Designing a minibinder against a Burkholderiaceae PAAR protein

The target is a zinc-binding Pro-Ala-Ala-Arg (PAAR) domain-containing protein from Burkholderiaceae.

Target sequence: MHRKMIVQGDKTTKNGVVTTGDPTMTCGGKPLAFVGAEVSCPACNSTGKIANVMPYMPMTFCGGKQVALEDDICLCKCDPAPKLIASQSDMVMTM

Starting minibinder sequence: NGPVDYERLKEIAQRSPEVREELMELARDLGMPIIEMGKSESSISAFFKMMADHVKDDEEKKKRAEEVLNEILRENQ

Co-folded model of the target and the binder:
Amino acid sequence: MHRKMIVQGDKTTKNGVVTTGDPTMTCGGKPLAFVGAEVSCPACNSTGKIANVMPYMPMTFCGGKQVALEDDICLCKCDPAPKLIASQSDMVMTM
Amino acid sequence: NGPVDYERLKEIAQRSPEVREELMELARDLGMPIIEMGKSESSISAFFKMMADHVKDDEEKKKRAEEVLNEILRENQ
């Protein structure tokens, strides 16, 4: 199974936007996102945070930031939690 | 056997899918998830940073990674 990595600026299934990334790690000029990165969610008017969804393999960067992946969830006030949509296919985790 | 020339490795990996495959195999041997990377410099640079973070506290894996990376450099000039 292939899951694309998430970058700052990526959207959710509820039109949320990932607003946080690590600028020292870019993919296509956009910072890589990570678990705990912030997501602005207009559907519920809250700021959510990225959480991994199983199955995934632990993979960290830059001081222990855990990689965020396609179809991870945004823990905001929405129920069910929105899923992240990847905009790039240049970096992909294969499981 | 010296410090790894990451700038040259990035250049080689951009032009050689075989080298990118060798890098993914090295990551697997080190216990990383397989990260498929495109040929862009930013993706290859991110891969090396992830590898470095993965091995930073394991001296044996760090030495093995450096040996393999230097072997790739020698084999590709």

Every structure and every effect on binding described here is a computed prediction rather than a measurement.

Mutant 1. The parent sequence, meaning the best design so far, is at first the starting design. The swap E36->D shortens a binder loop residue that hydrogen-bonds to target H2 and T94 and pairs backbone to backbone with target V92. Is this mutant predicted to improve on the parent sequence? Result: No, the two are roughly equal. D36 keeps the backbone bond to V92 but no longer reaches H2 or T94, which suggests that those side-chain bonds add little. The parent sequence keeps E36.

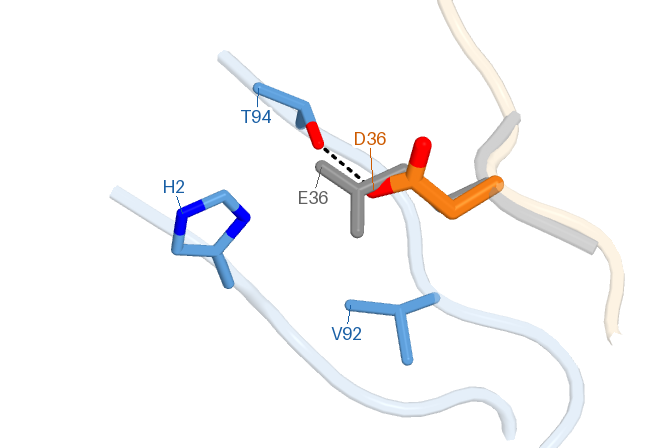
The swap E36->D beside target H2, V92 and T94, with the old side chain in gray, the new one in orange and target residues in blue. Here and below, any dashes link polar atoms that lie close in one sampled model; only those that persist from model to model count as bonds in the text.

Mutant 2. In the same binder loop, I34 lies against target strand residue T94 and shares a backbone hydrogen bond with it. How does I34->L change the predicted affinity? Result: It probably leaves it unchanged. L34 makes the same backbone bond and also rests against T94. Moving the branch point of the side chain seems to matter little, as might be expected if the main chain does the holding. I34 stays.

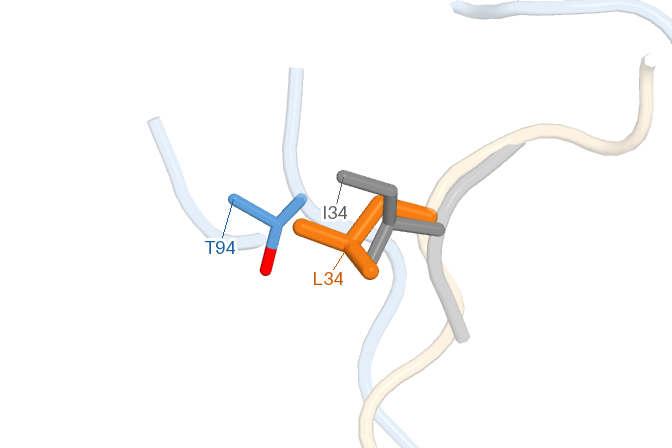
The swap I34->L beside target T94.

Mutant 3. D53, in the binder's third helix, hydrogen-bonds to T60 and touches F61 in a target loop. In what direction, if any, does D53->Y move predicted binding? Result: In neither direction; it stays about level. The tyrosine spreads across target T60, F61, C62 and G64 and bonds to the backbone of G64, but the hydrogen bond to T60 is gone. The wider contact may simply offset that loss, and the swap is not kept.

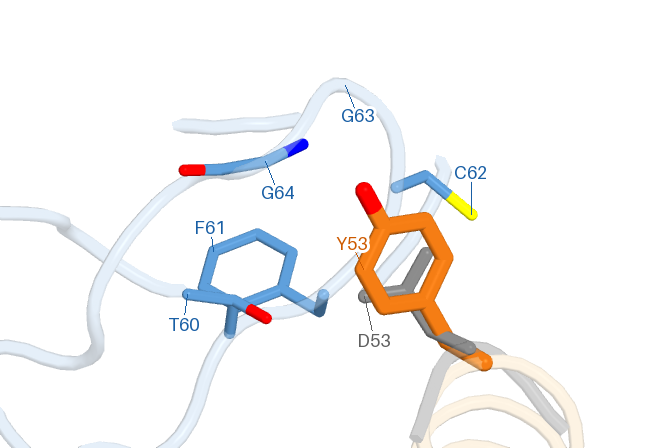
The swap D53->Y with target T60, F61, C62, G63 and G64.

Mutant 4. Binder loop residue M32 rests against target M59, and M32->G removes its side chain entirely. How would you characterise the effect on binding? Result: Unfavourable, as predicted binding suffers. The mutant has no reliable modelled position on the target, so its contacts cannot be read. Glycine gives up a hydrophobic contact between methionines and makes the loop more flexible, and either could explain the decline. M32 is retained.

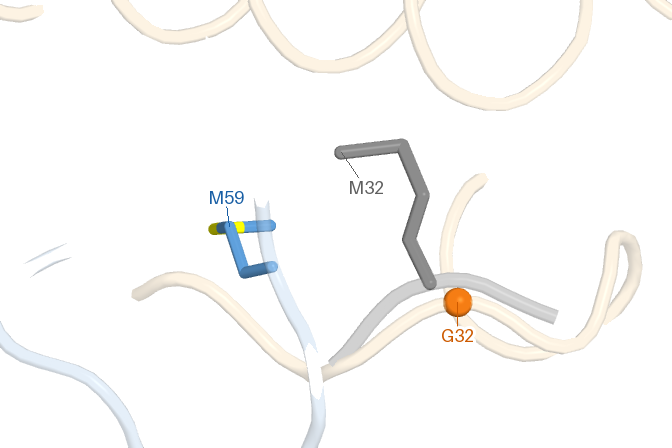
The swap M32->G beside target M59.

Mutant 5. Return to binder D53, with its hydrogen bond to target T60 and its contact with F61. If D53->N is the only difference from the parent sequence, does predicted binding remain the same? Result: No, it increases. N53 keeps both contacts and adds a hydrogen bond to the backbone of T60, while binder A46 loses touch with target M25. Unlike a charged aspartate, an amide can donate a hydrogen bond, and unlike tyrosine it preserves the original size. That combination probably suits this loop. This mutant becomes the parent sequence.

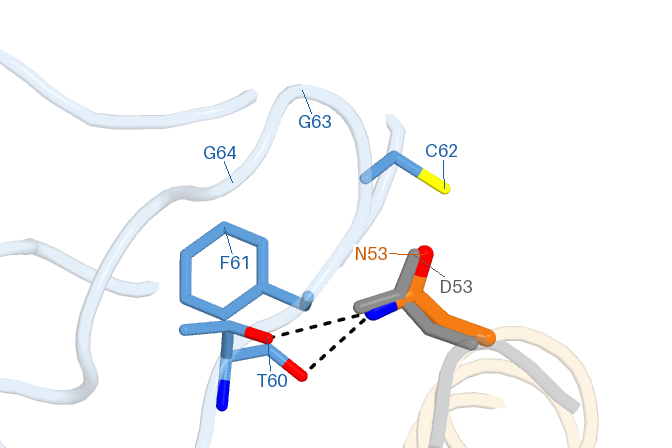
The swap D53->N with target T60, F61, C62, G63 and G64.

Mutant 6. A46, also in the binder's third helix, now touches only target M91. Is A46->S predicted to be an improvement on the parent sequence? Result: Yes, it is an improvement. S46 still sits against M91, and it gains a hydrogen bond to the backbone of target T26. Serine supplies a hydroxyl with little added bulk, which probably lets it satisfy that backbone without crowding the methionine. Binder N53 loses one of its links to T60 but holds on to the backbone. S46 is carried forward.

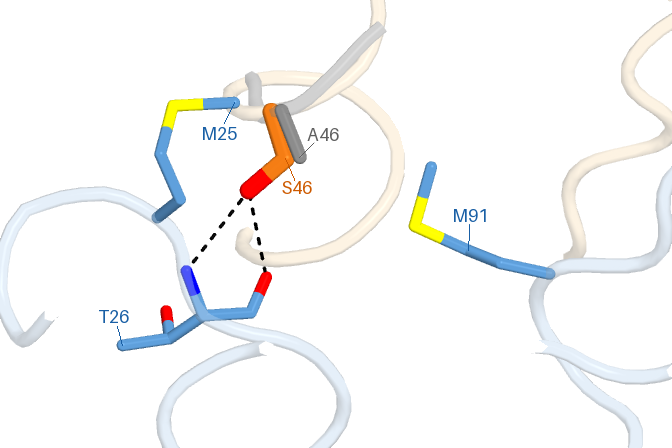
The swap A46->S with target M25, T26 and M91.

Mutant 7. Binder I34 still has its backbone bond and side-chain contact with target T94. How does trimming it by one carbon, I34->V, change the predicted affinity? Result: It probably makes no difference. V34 keeps both interactions. Isoleucine, leucine and valine all perform alike here, so the side chain seems not to occupy a closely fitted pocket. The parent sequence is unchanged.

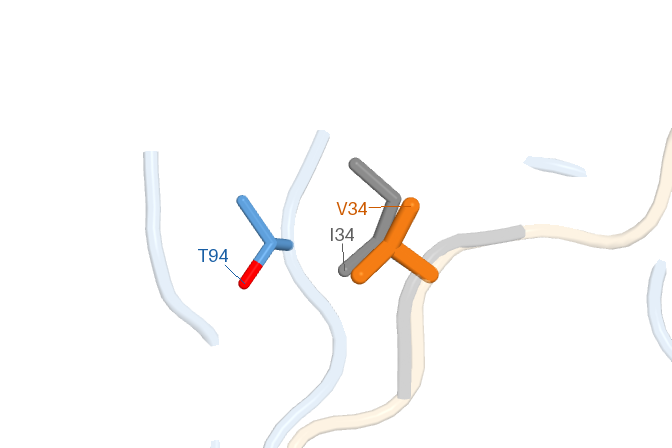
The swap I34->V beside target T94.

Mutant 8. S40, in the binder loop leading into the third helix, hydrogen-bonds to target D90. Which way, if at all, does S40->P move predicted binding? Result: Downward. P40 makes no lasting contact with the target, and binder S43 also loses its bond to D90. Binder I35 and K39 pick up contacts with target M91 and D90 respectively, and binder S42 now bonds to target G28 through its own backbone. Proline has neither a hydroxyl nor a backbone NH to offer a carboxylate, and its rigid ring probably reshapes the turn. S40 stays.

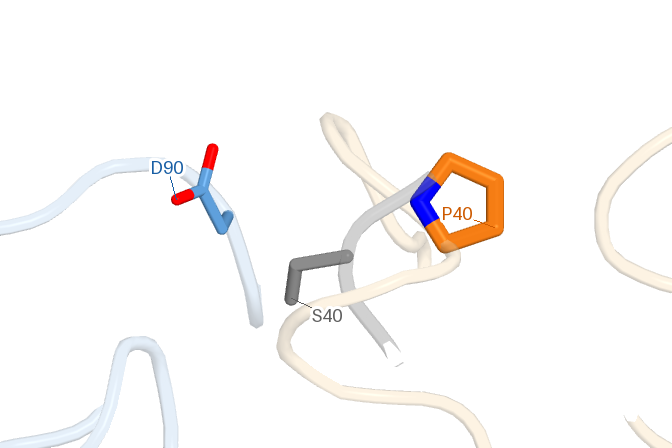
The swap S40->P beside target D90.

Mutant 9. Two swaps come together in I34->W + E36->T. Binder I34 pairs with and leans on target T94, while binder E36 has a backbone bond to target V92 and a hydrogen bond to T94. How would you characterise their joint effect? Result: Favourable, as predicted binding improves. W34 keeps the interactions of the isoleucine, and T36 keeps the backbone bond to V92 but gives up the bond to T94. No new contact explains the gain. Threonine favours an extended backbone and tryptophan offers a broad surface, but neither swap can be credited alone. Both enter the parent sequence.

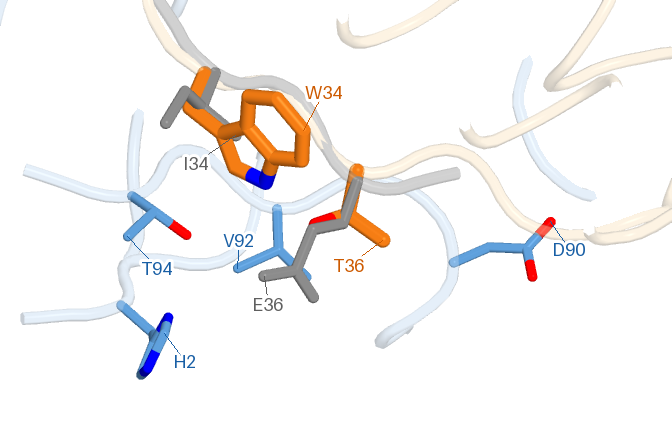
The swaps I34->W + E36->T with target H2, D90, V92 and T94.

Mutant 10. In the binder's third helix, S46 bonds to the backbone of target T26 and touches M91, while F47 only grazes M91. With S46->E + F47->V, does predicted binding remain the same? Result: No, it decreases sharply, and no trustworthy placement on the target emerges. Glutamate puts a long, charged side chain where small ones have fitted, and valine removes an aromatic ring and is less suited to a helix. Either swap or both could be responsible, and neither is kept.

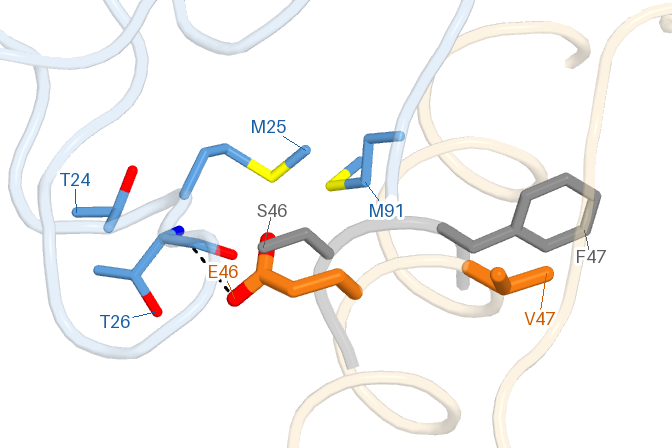
The swaps S46->E + F47->V with target T24, M25, T26 and M91.

Mutant 11. Binder loop residue G38 makes a backbone-to-backbone hydrogen bond with target D90. Is G38->H predicted to improve on the parent sequence? Result: No, it is a large step backward. H38 keeps the backbone bond and even adds contact with D90, so the contacts do not account for the fall. Glycine can adopt backbone angles that strain other residues, and the loop may need that freedom here. G38 stays.

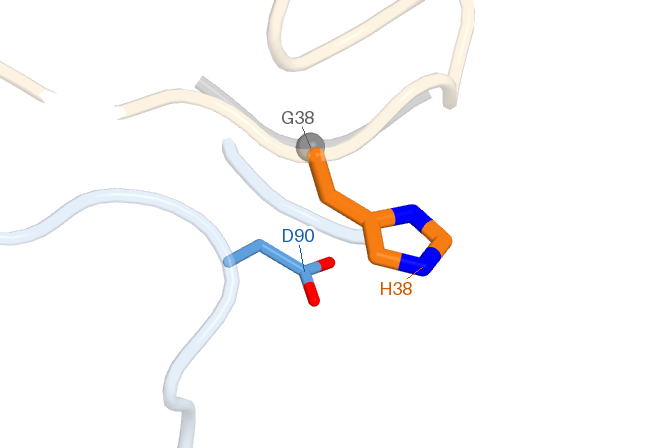
The swap G38->H beside target D90.

Mutant 12. Binder T36 pairs backbone to backbone with target V92. How does T36->I change the predicted affinity? Result: It probably lowers it greatly, and the mutant cannot be placed on the target with confidence. Isoleucine is branched like threonine, so branching alone is not enough. Glutamate, aspartate and threonine are all accommodated here and all carry side-chain oxygen, which suggests that the position needs a polar group. T36 is retained.

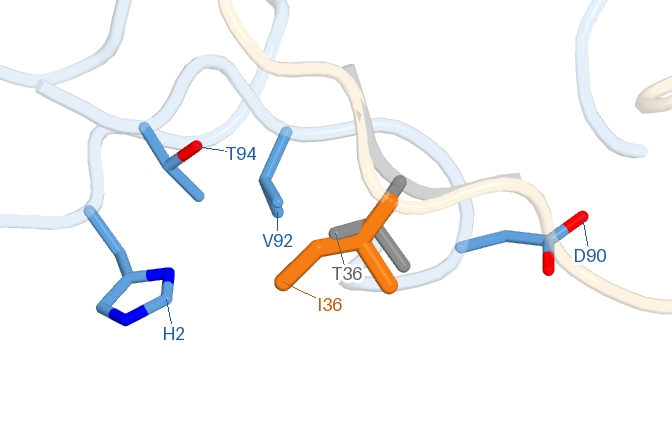
The swap T36->I with target H2, D90, V92 and T94.

Mutant 13. Binder F47 sits at the margin of the interface, just brushing target M91. In what direction, if any, does F47->Y move predicted binding? Result: Upward. Y47 itself still only brushes M91, and the changes appear elsewhere. Binder T36 gains hydrogen bonds to the backbone of target D90 and V92, and binder I35 gains contact with target M93. Meanwhile binder I35 and M50 both leave target M5, and M50 also leaves target M25. The tyrosine may act indirectly, by adjusting how the binder's loop and helix sit together. Y47 joins the parent sequence.

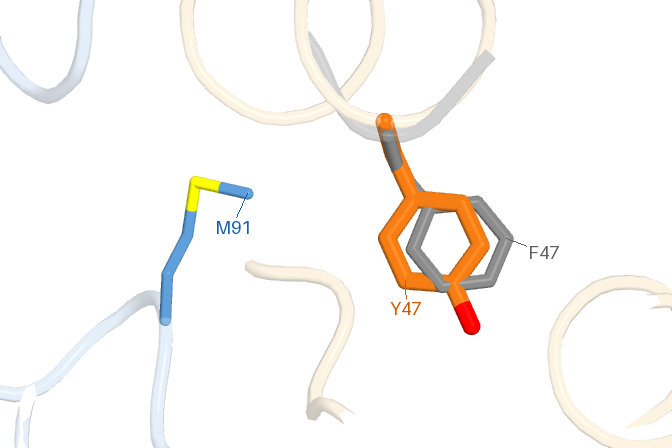
The swap F47->Y beside target M91.

Mutant 14. Now take binder Y47, with its faint contact with target M91. How would you characterise the effect of Y47->H? Result: Unfavourable, with weaker binding predicted. H47 touches M91 just as lightly, while binder T36 gains contact with target V92 and binder M50 regains target M5. These contacts do not explain the loss. The smaller, more polar ring may support the binder's own structure less well than tyrosine does. Y47 stays.

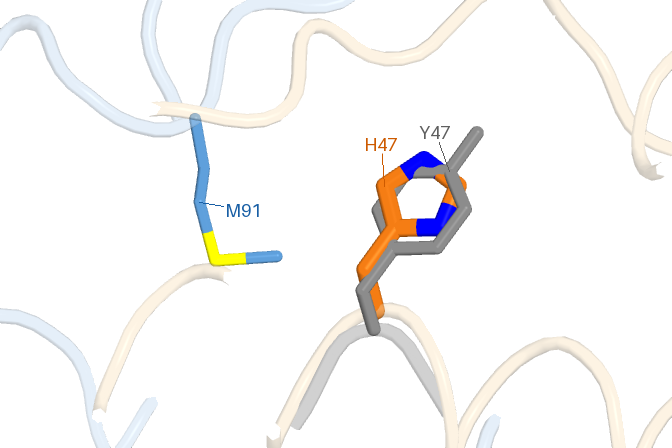
The swap Y47->H beside target M91.

Mutant 15. Binder loop residue I35 nestles against target M59 and M93. If I35->L is the only change, does predicted binding remain the same? Result: No, it drops steeply. L35 touches target M5, M59, M91 and V92 but loses M93, and binder M50 gains contact with target M25 and F61. Touching more of the target is no guarantee of a better design. The fit probably depends on the shape of isoleucine, whose branch next to the backbone also favours an extended chain. I35 is retained.

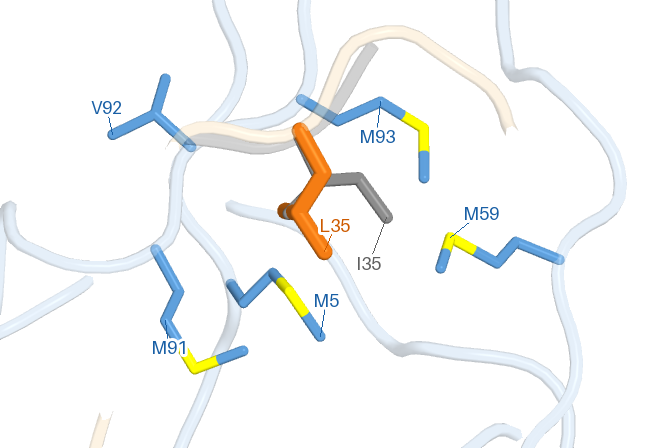
The swap I35->L with target M5, M59, M91, V92 and M93.

Mutant 16. Binder W34 lies against target T94 and shares a backbone bond with it. Is W34->N predicted to improve on the parent sequence? Result: No, they are roughly equal. N34 keeps both interactions, although binder P33 loses touch with target M93. A small polar residue serves about as well as a large aromatic one, which again points to the backbone as the important part. It also hints, without proving it, that T36 mattered more than W34 in mutant 9. The parent sequence keeps W34.

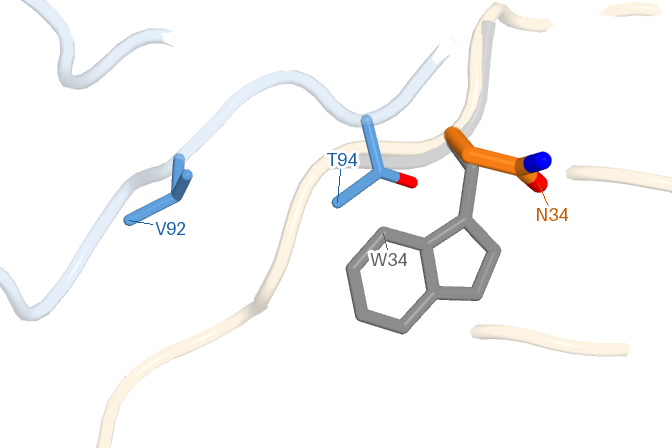
The swap W34->N with target V92 and T94.

Mutant 17. E22, in the binder's second helix, has no persistent contact with the target. How does reversing its charge, E22->R, change the predicted affinity? Result: It probably raises it. R22 makes no persistent contact either, and the only new one is between binder N53 and target C62. The contacts offer little explanation, though altered charge balance or interactions within the binder are possible causes. R22 is carried forward.

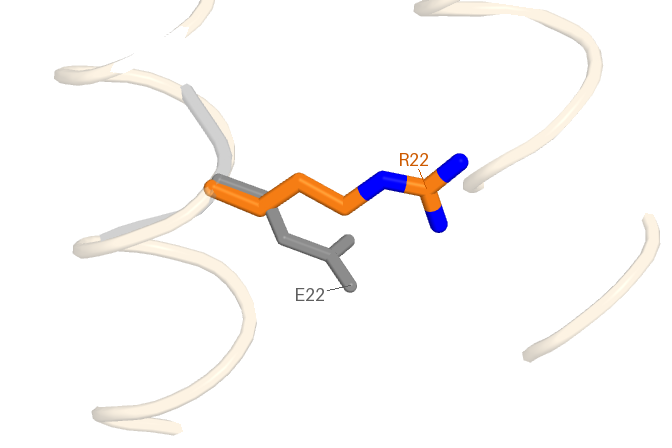
The swap E22->R, with no target residue close enough to be drawn.

The best design overall is mutant 17, which carries E22->R + I34->W + E36->T + A46->S + F47->Y + D53->N. It is predicted to bind far better than the starting design, and its interface is modelled with confidence.

Final minibinder sequence: NGPVDYERLKEIAQRSPEVRERLMELARDLGMPWITMGKSESSISSYFKMMANHVKDDEEKKKRAEEVLNEILRENQ

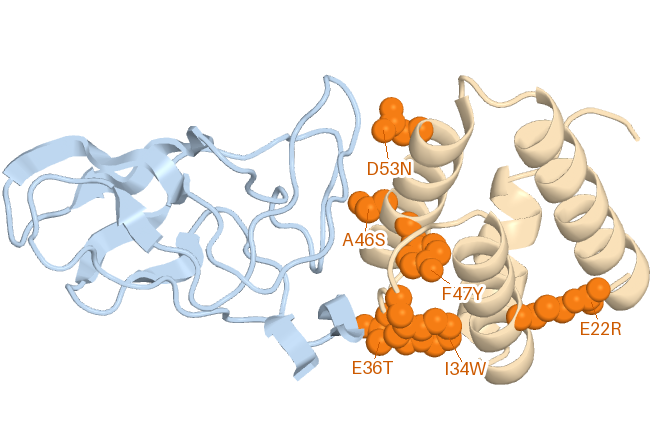
The whole final complex, with the target in pale blue, the binder in pale orange and the side chains that differ from the start as orange spheres.

What does this target want from a binder? The predictions favour an extended loop that pairs backbone to backbone with it, joining binder positions 34, 36 and 38 to target T94, V92 and D90 respectively. Position 34 accepts varied side chains, position 36 appears to need a polar one such as threonine, and position 38 favours glycine. Alongside this pairing, hydrophobic binder residues M32, P33, I35 and M50 cover a patch formed by target M57, M59, M91 and M93, where shape seems to count as well as greasiness.

On the binder's third helix, the predictions favour polar groups that reach the backbone of the target's loops. Binder S42 bonds to the target stretch from T26 to G29, S46 to T26, K49 to T24 and N53 to T60, although only positions 46 and 53 among these are tested by swaps. Tyrosine at binder position 47 and arginine at 22 are also favoured, apparently for indirect reasons.

The predictions argue against glycine at binder position 32, leucine at 35, isoleucine at 36, histidine at 38 or 47, proline at 40, and the pairing of E46 with V47. They favour preserving the shape of the loop and placing compact hydrogen-bonding side chains against the target's backbone over simply adding contact.